The target was the flagellar biosynthesis protein FlgN from Bacillales.

Target sequence: MNEYILQIIEILRELIDEHRQLIEYGNAKTTAITANSVETISYISSKEKKSVQRVLELEQRRVFLIGKYMLDQKLTAHRSFKMEKLIQVVYHANEKQQLQAIWLEMSEVIKKLQDINEFNQQLTRMKLEYLHFTQDLLLGPVDEDVTYHRALQGNAYQRSGRFNMKM

Starting minibinder sequence: SNDNSKYLVIIEFNNGKPKTLVFFSRQDALDFIDESEDFKEVREDLKEEVEELEGDIGDVIVIPSKDVVVYITELL

Predicted complex (target, then binder):
């Protein structure tokens, strides 16, 4: 078994585990946003940041291992190397089957996490719009730009809006 | 959207002293490639590959040169 392929499979397993953890945090965040629990949202976001840092470290290792495999196999004439191409060029059937299965699983958890994050972003935005609308009705035109229902505005709006603003 | 994507760039020098960089937009990565001396030999190839990056998860770009090997991927 090729040493790089074995290590790539191991890294992909670790990446899947971290993404499943992020999915669990995302589901918990949906509940916390729905309940307007600023303290819980803040706690979950702290856990997410730690998991995202671990994902980044694992991605660094994955990219380096794939690059080394391409150089070792003299495949760099293509310059771009998709995982589907990696599966095609791997010679041993056992390695090919494992890569195909784990890449399918990775793709599934990434999509699920993306869907959860998009939903939480939308939910947060709707709650902020409702609070701003309610503030306008109750207070009238007021140049108070920071703190109506401060716990909800400060944690939910700034964290979600800034992180996903370009999406 | 690809405009919201993050890019991981690893620069491996022949002396074995790699640099790892993360960019929060395609344009930021392109700007850094233009400005850095480290990419001088591979600058145009790098820019082309970053510009044409498809946004598929797991894609890895490898650009070997005389003094450096550059690895690029688009993050989630």

All structures and effects on binding described here were computed by a prediction model, not measured in the laboratory.

The first design, P18L/P64A, was predicted to bind much more tightly than the starting binder. In the binder's second strand, P18 had made no consistent contact, whereas L18 lay against target F64. In the third strand, P64 had rested on target T76, while A64 only grazed target L71. Nearby, binder V62 traded target L71 for G67, binder I63 reached target R79, and binder D59 formed a salt bridge with target K82. Covering an aromatic ring with leucine may have helped, as may removing prolines, which lack the amide hydrogen used in strand pairing. Neither substitution was tested alone, and both were carried into the new baseline.

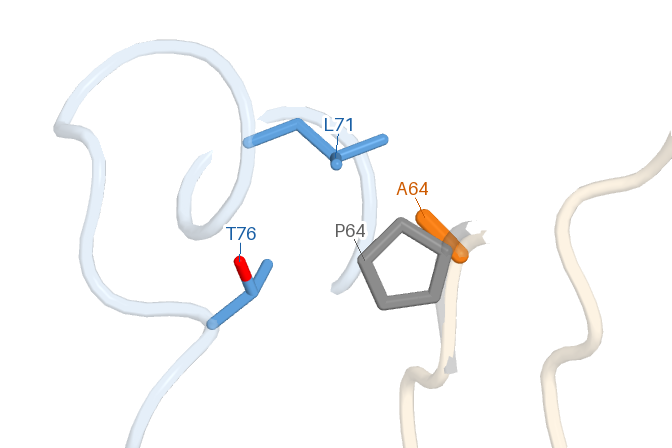
P64A is shown with target L71 and T76, with the old side chain in gray, the new one in orange and target residues in blue. These views use one predicted model apiece and draw its polar contacts as dashes; some don't hold up in repeat predictions, and the text doesn't count them.

T20N/V22I left predicted binding about the same. Both positions lay in the binder's second strand, where N20 met target Q60 as threonine had, and I22 took over the contact of valine with target L56. These sites appeared to accept modestly different side chains without benefit, and the baseline was retained.

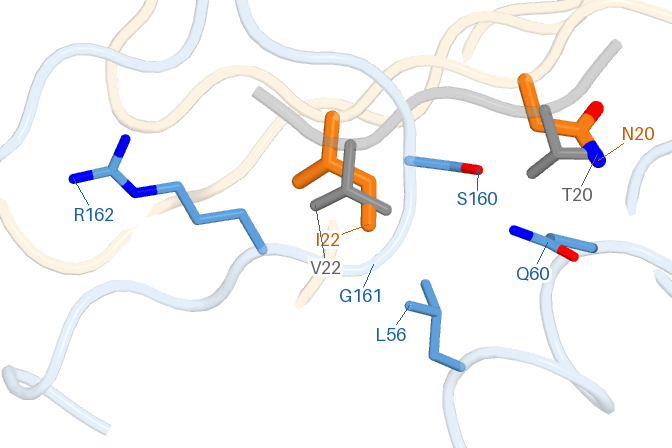
T20N and V22I are shown with target L56 and Q60.

For I57V/I61W, the predicted effect was strongly negative. Binder loop residue I57 had touched both W103 and I110 of the target, but the shorter valine reached only I110. In the third strand, I61 had brushed target R79 and S80, and W61 lay against S80. Binder D45 and I63 also lost their packing with target R79, and binder V62 lost target G67. Poorer coverage of the hydrophobic patch, disturbance of the strand by tryptophan, or both could have been responsible. The pair was discarded.

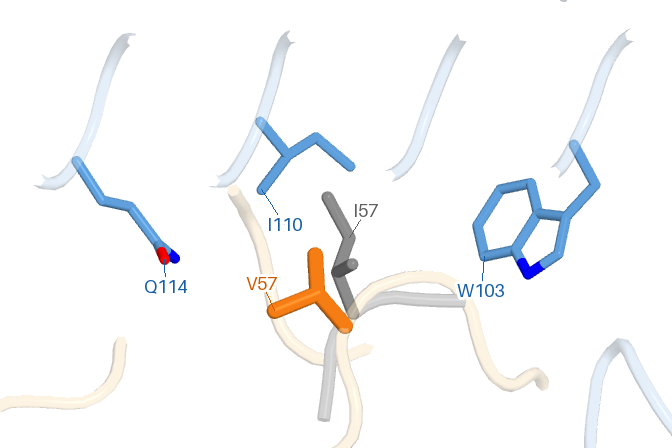
I57V is shown with target W103, I110 and Q114.

E54W was predicted to impair binding severely and was rejected. E54, in a binder loop, had made only marginal contact with target K82. The tryptophan found no lasting partner, and the binder shifted on the target. So small a lost contact hardly explained the result, which suggested that the bulky aromatic ring was itself poorly accommodated.

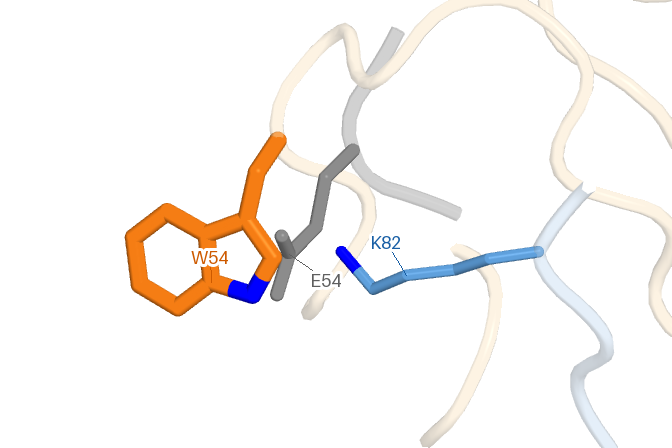
E54W is shown with target K82.

The L21I/D45E/E49Q design was predicted to bind more weakly. Position 21, in the binder's second strand, had no regular target contact with either residue. In the second helix, E45 preserved the packing and salt bridge of D45 with target R79, whereas Q49 stayed against that arginine but lost the salt bridge of E49. Binder I63 also lost R79, while binder V62 regained target L71. Removing a negative charge beside the arginine was a plausible cause, although it was not isolated. None of the three substitutions was kept.

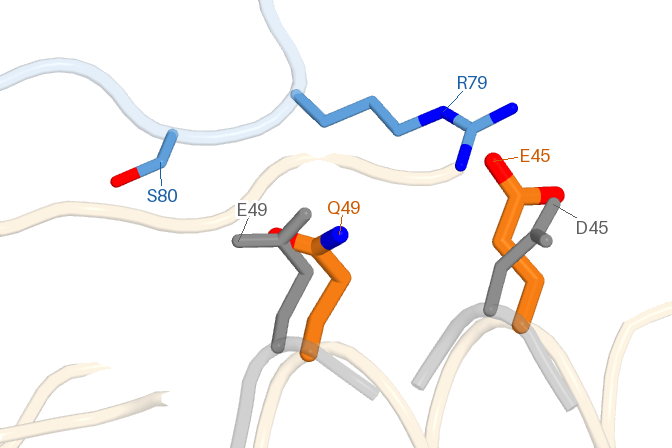
D45E and E49Q are shown with target R79 and S80.

V69I had no appreciable effect on predicted binding. In the binder's fourth strand, the added carbon turned a glancing contact with target L71 into fuller packing. This hydrophobic contact apparently added little, and valine remained in the baseline.

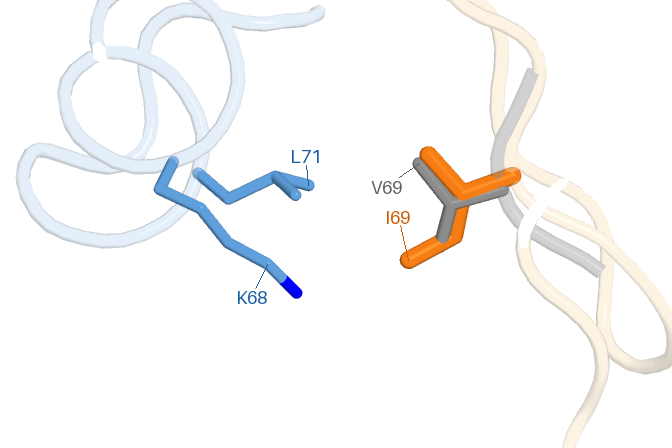
V69I is shown with target K68 and L71.

E49D/E54Q was predicted to impair binding and was not adopted. In the binder's second helix, D49 retained both the packing and the salt bridge with target R79, while Q54 in the loop gave up the faint contact with target K82. These changes offered no clear explanation. The shorter aspartate may have met the arginine less comfortably or supported the helix less well, but the two substitutions could not be separated.

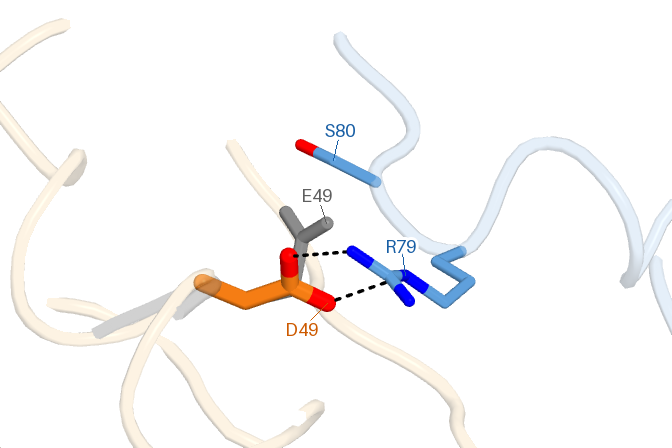
E49D is shown with target R79 and S80.

With T20S/D28S/E54S, predicted binding was essentially unchanged. Serine at binder position 20 only skimmed target Q60, position 28 in the first helix remained without a stable partner, and S54 lost the marginal contact with target K82. Unless opposing effects cancelled, neither that contact nor the charge at position 54 mattered much. This pointed to bulk as the problem in E54W and made E49D the likelier liability in the preceding design. The baseline stayed as it was.

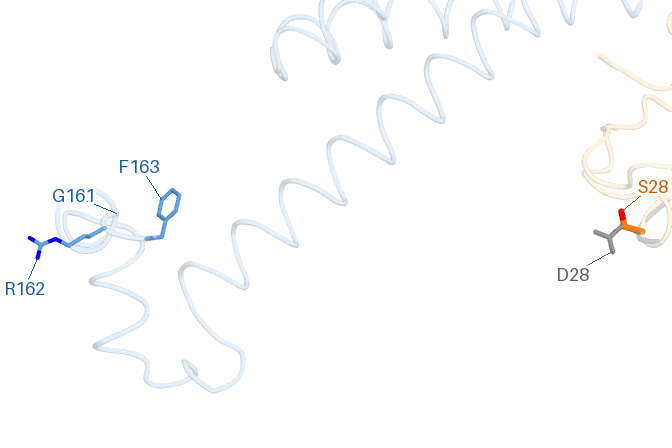
D28S is shown with target G161, R162 and F163.

D59N was predicted to improve binding. The aspartate in this binder loop had formed a salt bridge with target K82. Asparagine instead lay against K82 and made hydrogen bonds to target S80 and to the backbone of target F81 and K82. An amide can both donate and accept hydrogen bonds, which probably suited this target loop better than a carboxylate that can only accept them. The design became the baseline.

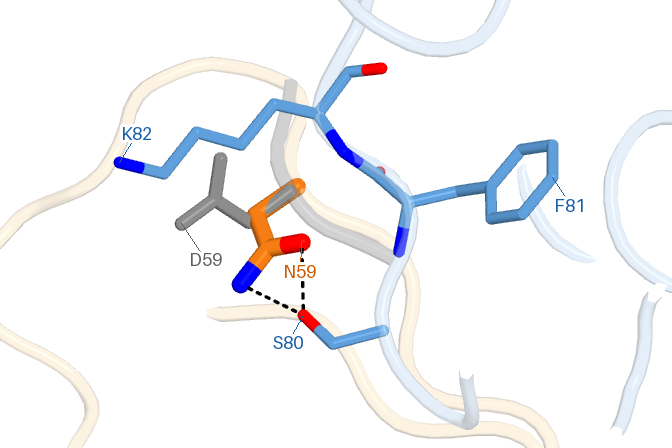
D59N is shown with target S80, F81 and K82.

The predicted effect of E12T/E48K/I61L was severely negative, and the model could not place the binder reliably. In the baseline, E12 of the binder's first strand had rested on target F64 and paired with target K68, E48 of the second helix had formed a salt bridge with target R79, and I61 had lightly touched target R79 and S80. Threonine removed one negative charge and lysine reversed another, possibly repelling the arginine. The new contacts and individual contributions remained unknown, and the design was dropped.

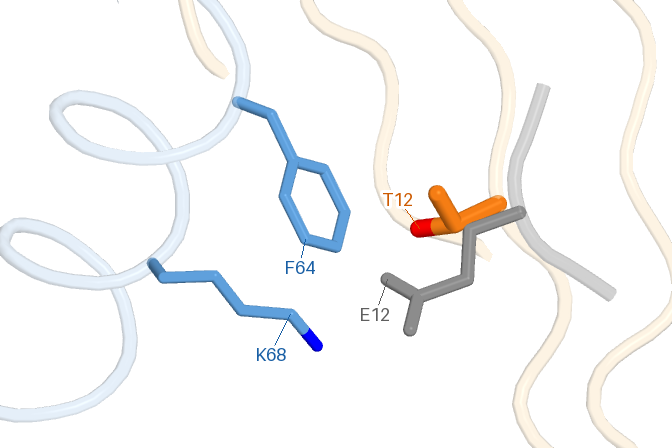
E12T is shown with target F64 and K68, with the variant laid onto the baseline pose.

E12T/E49I/D56W was also predicted to bind far more weakly, with no dependable arrangement of the complex. Binder E12, helix residue E49 and loop residue D56 had formed salt bridges with target K68, R79 and K82, respectively. None of the replacements could pair with a positive charge, so lost charge complementarity was a reasonable inference. Although E12T appeared in this design and the last, it was never tested alone. The acidic residues were retained.

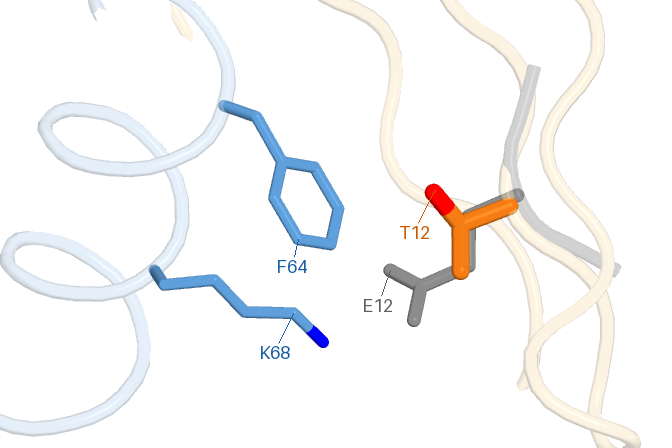
E12T is shown with target F64 and K68, with the variant superimposed on the baseline pose.

L8Y/G58R/L76A was predicted to impair binding greatly and left the binder's position uncertain. L8 in the binder's first strand had lain against target Q60, the backbone of loop residue G58 had made a hydrogen bond to target R62, and terminal L76 had just reached target Q114. Replacing glycine with arginine may have strained the loop and put like charges together, although the larger tyrosine or smaller alanine could also have contributed. All three were discarded.

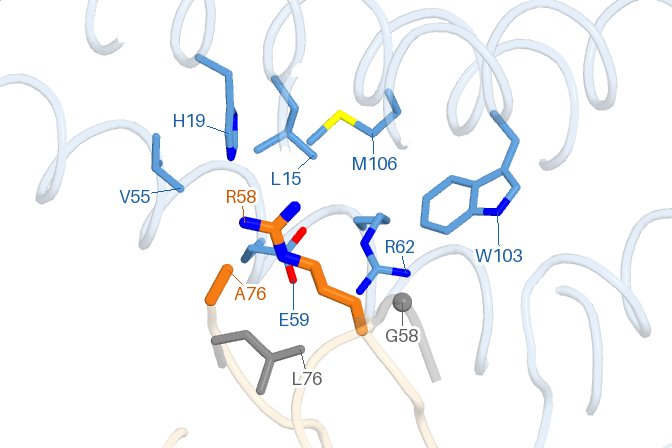
G58R and L76A are shown with target residues including H19, E59, R62 and W103, with the variant laid onto the baseline pose.

The predicted effect of T20A was neutral. Alanine in the binder's second strand kept only a slight contact with target Q60. Together with the asparagine and serine designs, this suggested that neither the hydroxyl group nor the packing of threonine was important. T20 stayed in the baseline.

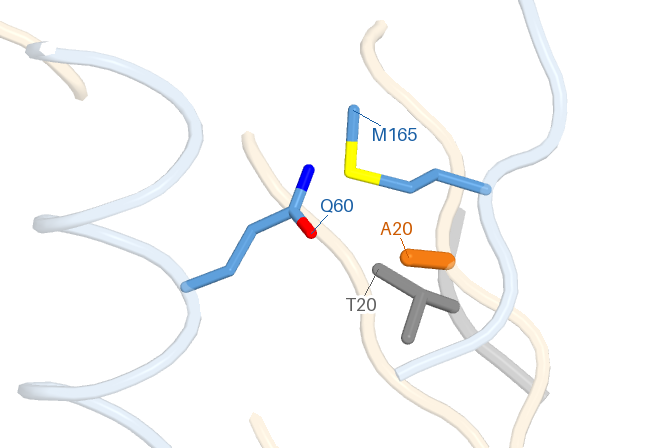
T20A is shown with target Q60 and M165.

D28A/E52A/N59Q was predicted to bind more tightly and became the baseline. Positions 28 and 52, in the binder's first and second helices, had no persistent target contact before or after. Q59 kept the hydrogen bond to target S80 and the contact with target K82, but lost the bonds that asparagine had made to the target backbone. The contacts therefore did not account for the gain. Alanine may have stabilized the helices, or the longer amide may have fitted better, but no substitution could be credited individually.

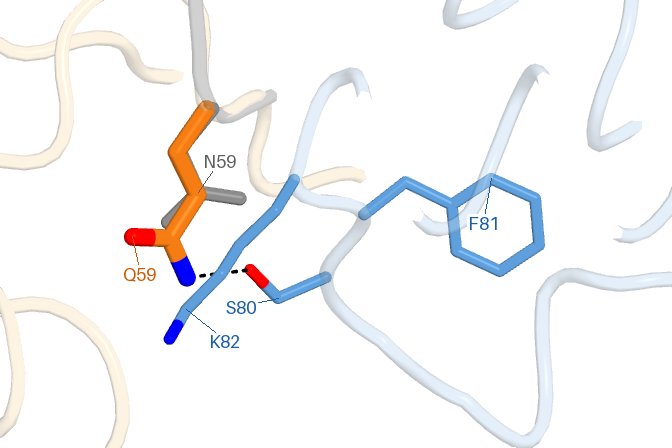
N59Q is shown with target S80, F81 and K82, with the previous binder laid onto the new pose.

For I61A/A64I, the predicted effect was negative, although both residues in the binder's third strand made closer contact. A61 settled against target S80, which isoleucine had only brushed, and I64 met target L71 and T76, where alanine had just grazed L71. The contacts did not explain the loss. I61 may have supported the binder's own fold, or a larger residue at position 64 may have hindered the strand's fit. The baseline was kept.

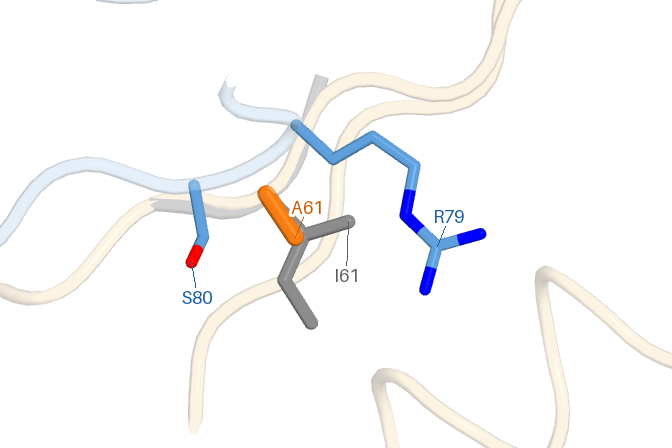
I61A is shown with target R79 and S80.

Q59D, which restored the starting residue, was predicted to weaken binding. Aspartate regained the salt bridge with target K82 but lost the hydrogen bond to target S80, and binder D56 no longer lay against K82. In agreement with D59N, this single substitution indicated that a neutral amide suited the loop better than an acid, even beside a lysine. Q59 was retained.

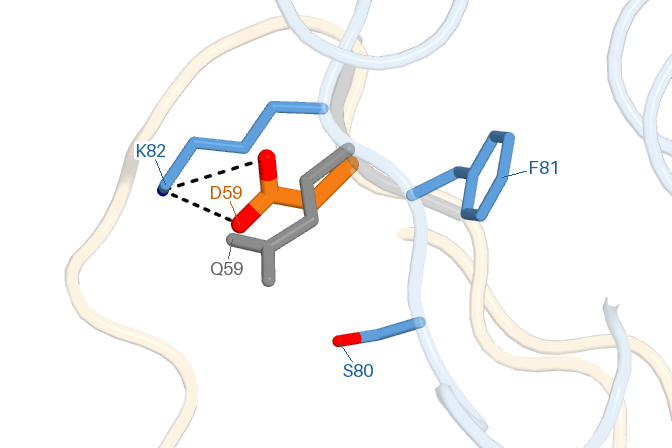
Q59D is shown with target S80, F81 and K82.

D3N/A28E made little difference to predicted binding and was not carried forward. Position 3, in the binder's N-terminal loop, had no sustained target contact with either residue. E28 in the first helix came just within reach of target G161 and R162, which alanine had not contacted. Both positions appeared peripheral, and alanine did not seem essential at position 28.

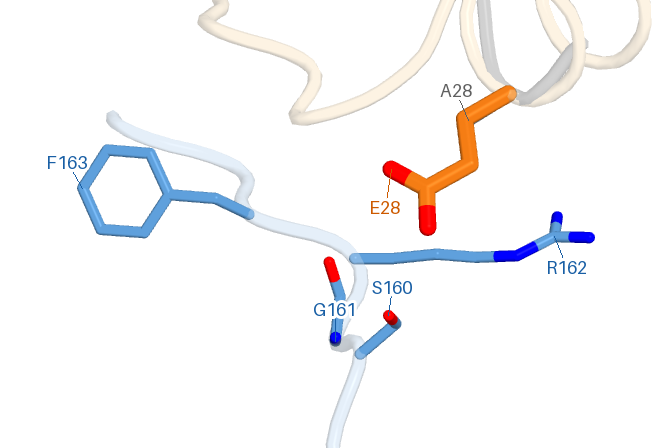
A28E is shown with target S160, G161, R162 and F163.

Q59P was predicted to bind much more weakly and was rejected, with no trustworthy placement of the binder. Proline could not reproduce the hydrogen bond of glutamine to target S80. Because aspartate had also lacked that bond at a smaller cost, the rigid ring probably did further harm by distorting the binder loop, where neighboring G58 and V60 made backbone hydrogen bonds to the target.

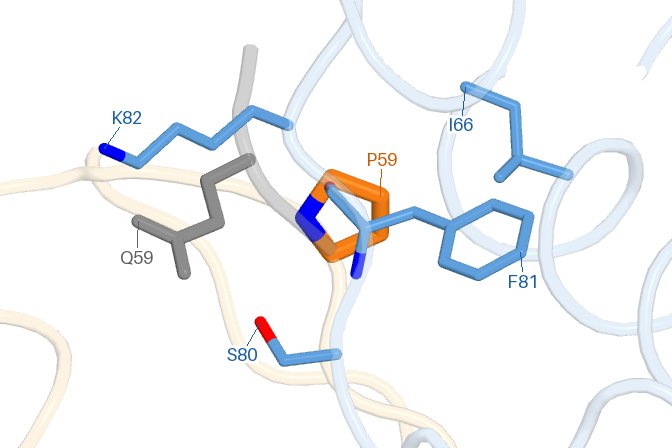
Q59P is shown with target I66, S80, F81 and K82, with the variant laid onto the baseline pose.

The best design overall was the one obtained with D28A/E52A/N59Q, which differed from the start by P18L/D28A/E52A/D59Q/P64A. It had a confidently modelled interface and was predicted to bind far more tightly than the starting binder.

Final sequence: SNDNSKYLVIIEFNNGKLKTLVFFSRQAALDFIDESEDFKEVREDLKEEVEALEGDIGQVIVIASKDVVVYITELL

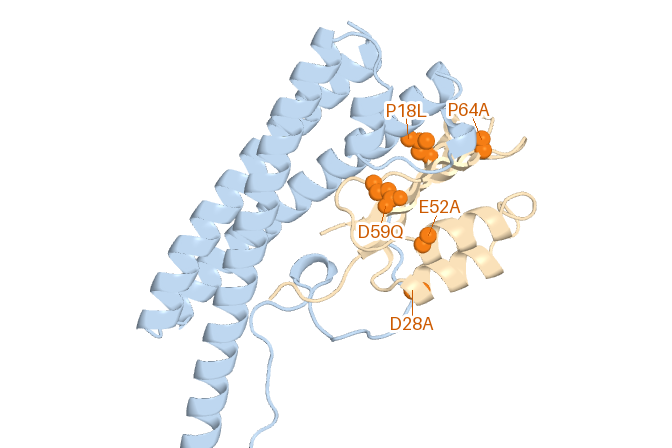
The final complex is shown with the target in pale blue, the binder in pale orange and the side chains that differ from the start as orange spheres.

Overall, the predictions favored a binder that fitted closely along the target loop from R79 to K82. Binder V60 and V62 paired their backbones with target F81 and R79, while their side chains covered target V63, I66, G67 and M70. Position 59 did best with a neutral amide, asparagine or glutamine, able to form a hydrogen bond to target S80. Around this segment, the favored designs kept acidic residues facing the target's positive charges: binder D45, E48 and E49 at R79, D56 at K82, and E12 at K68. The evidence for these salt bridges came from combined substitutions.

The predictions also favored hydrophobic cover on the target helices, with binder L18 and Y71 on F64, I10 on V63, and I57 across W103 and I110. Leucine at binder position 18 and alanine at 64 together gave the largest predicted gain, whereas positions 3, 20, 22, 28 and 69 tolerated the substitutions tried. The clearest things to avoid were proline or aspartate at binder position 59 and tryptophan at 54. Designs that removed the charge pairs or replaced G58 or I61 were also predicted to bind more weakly, though always alongside other changes.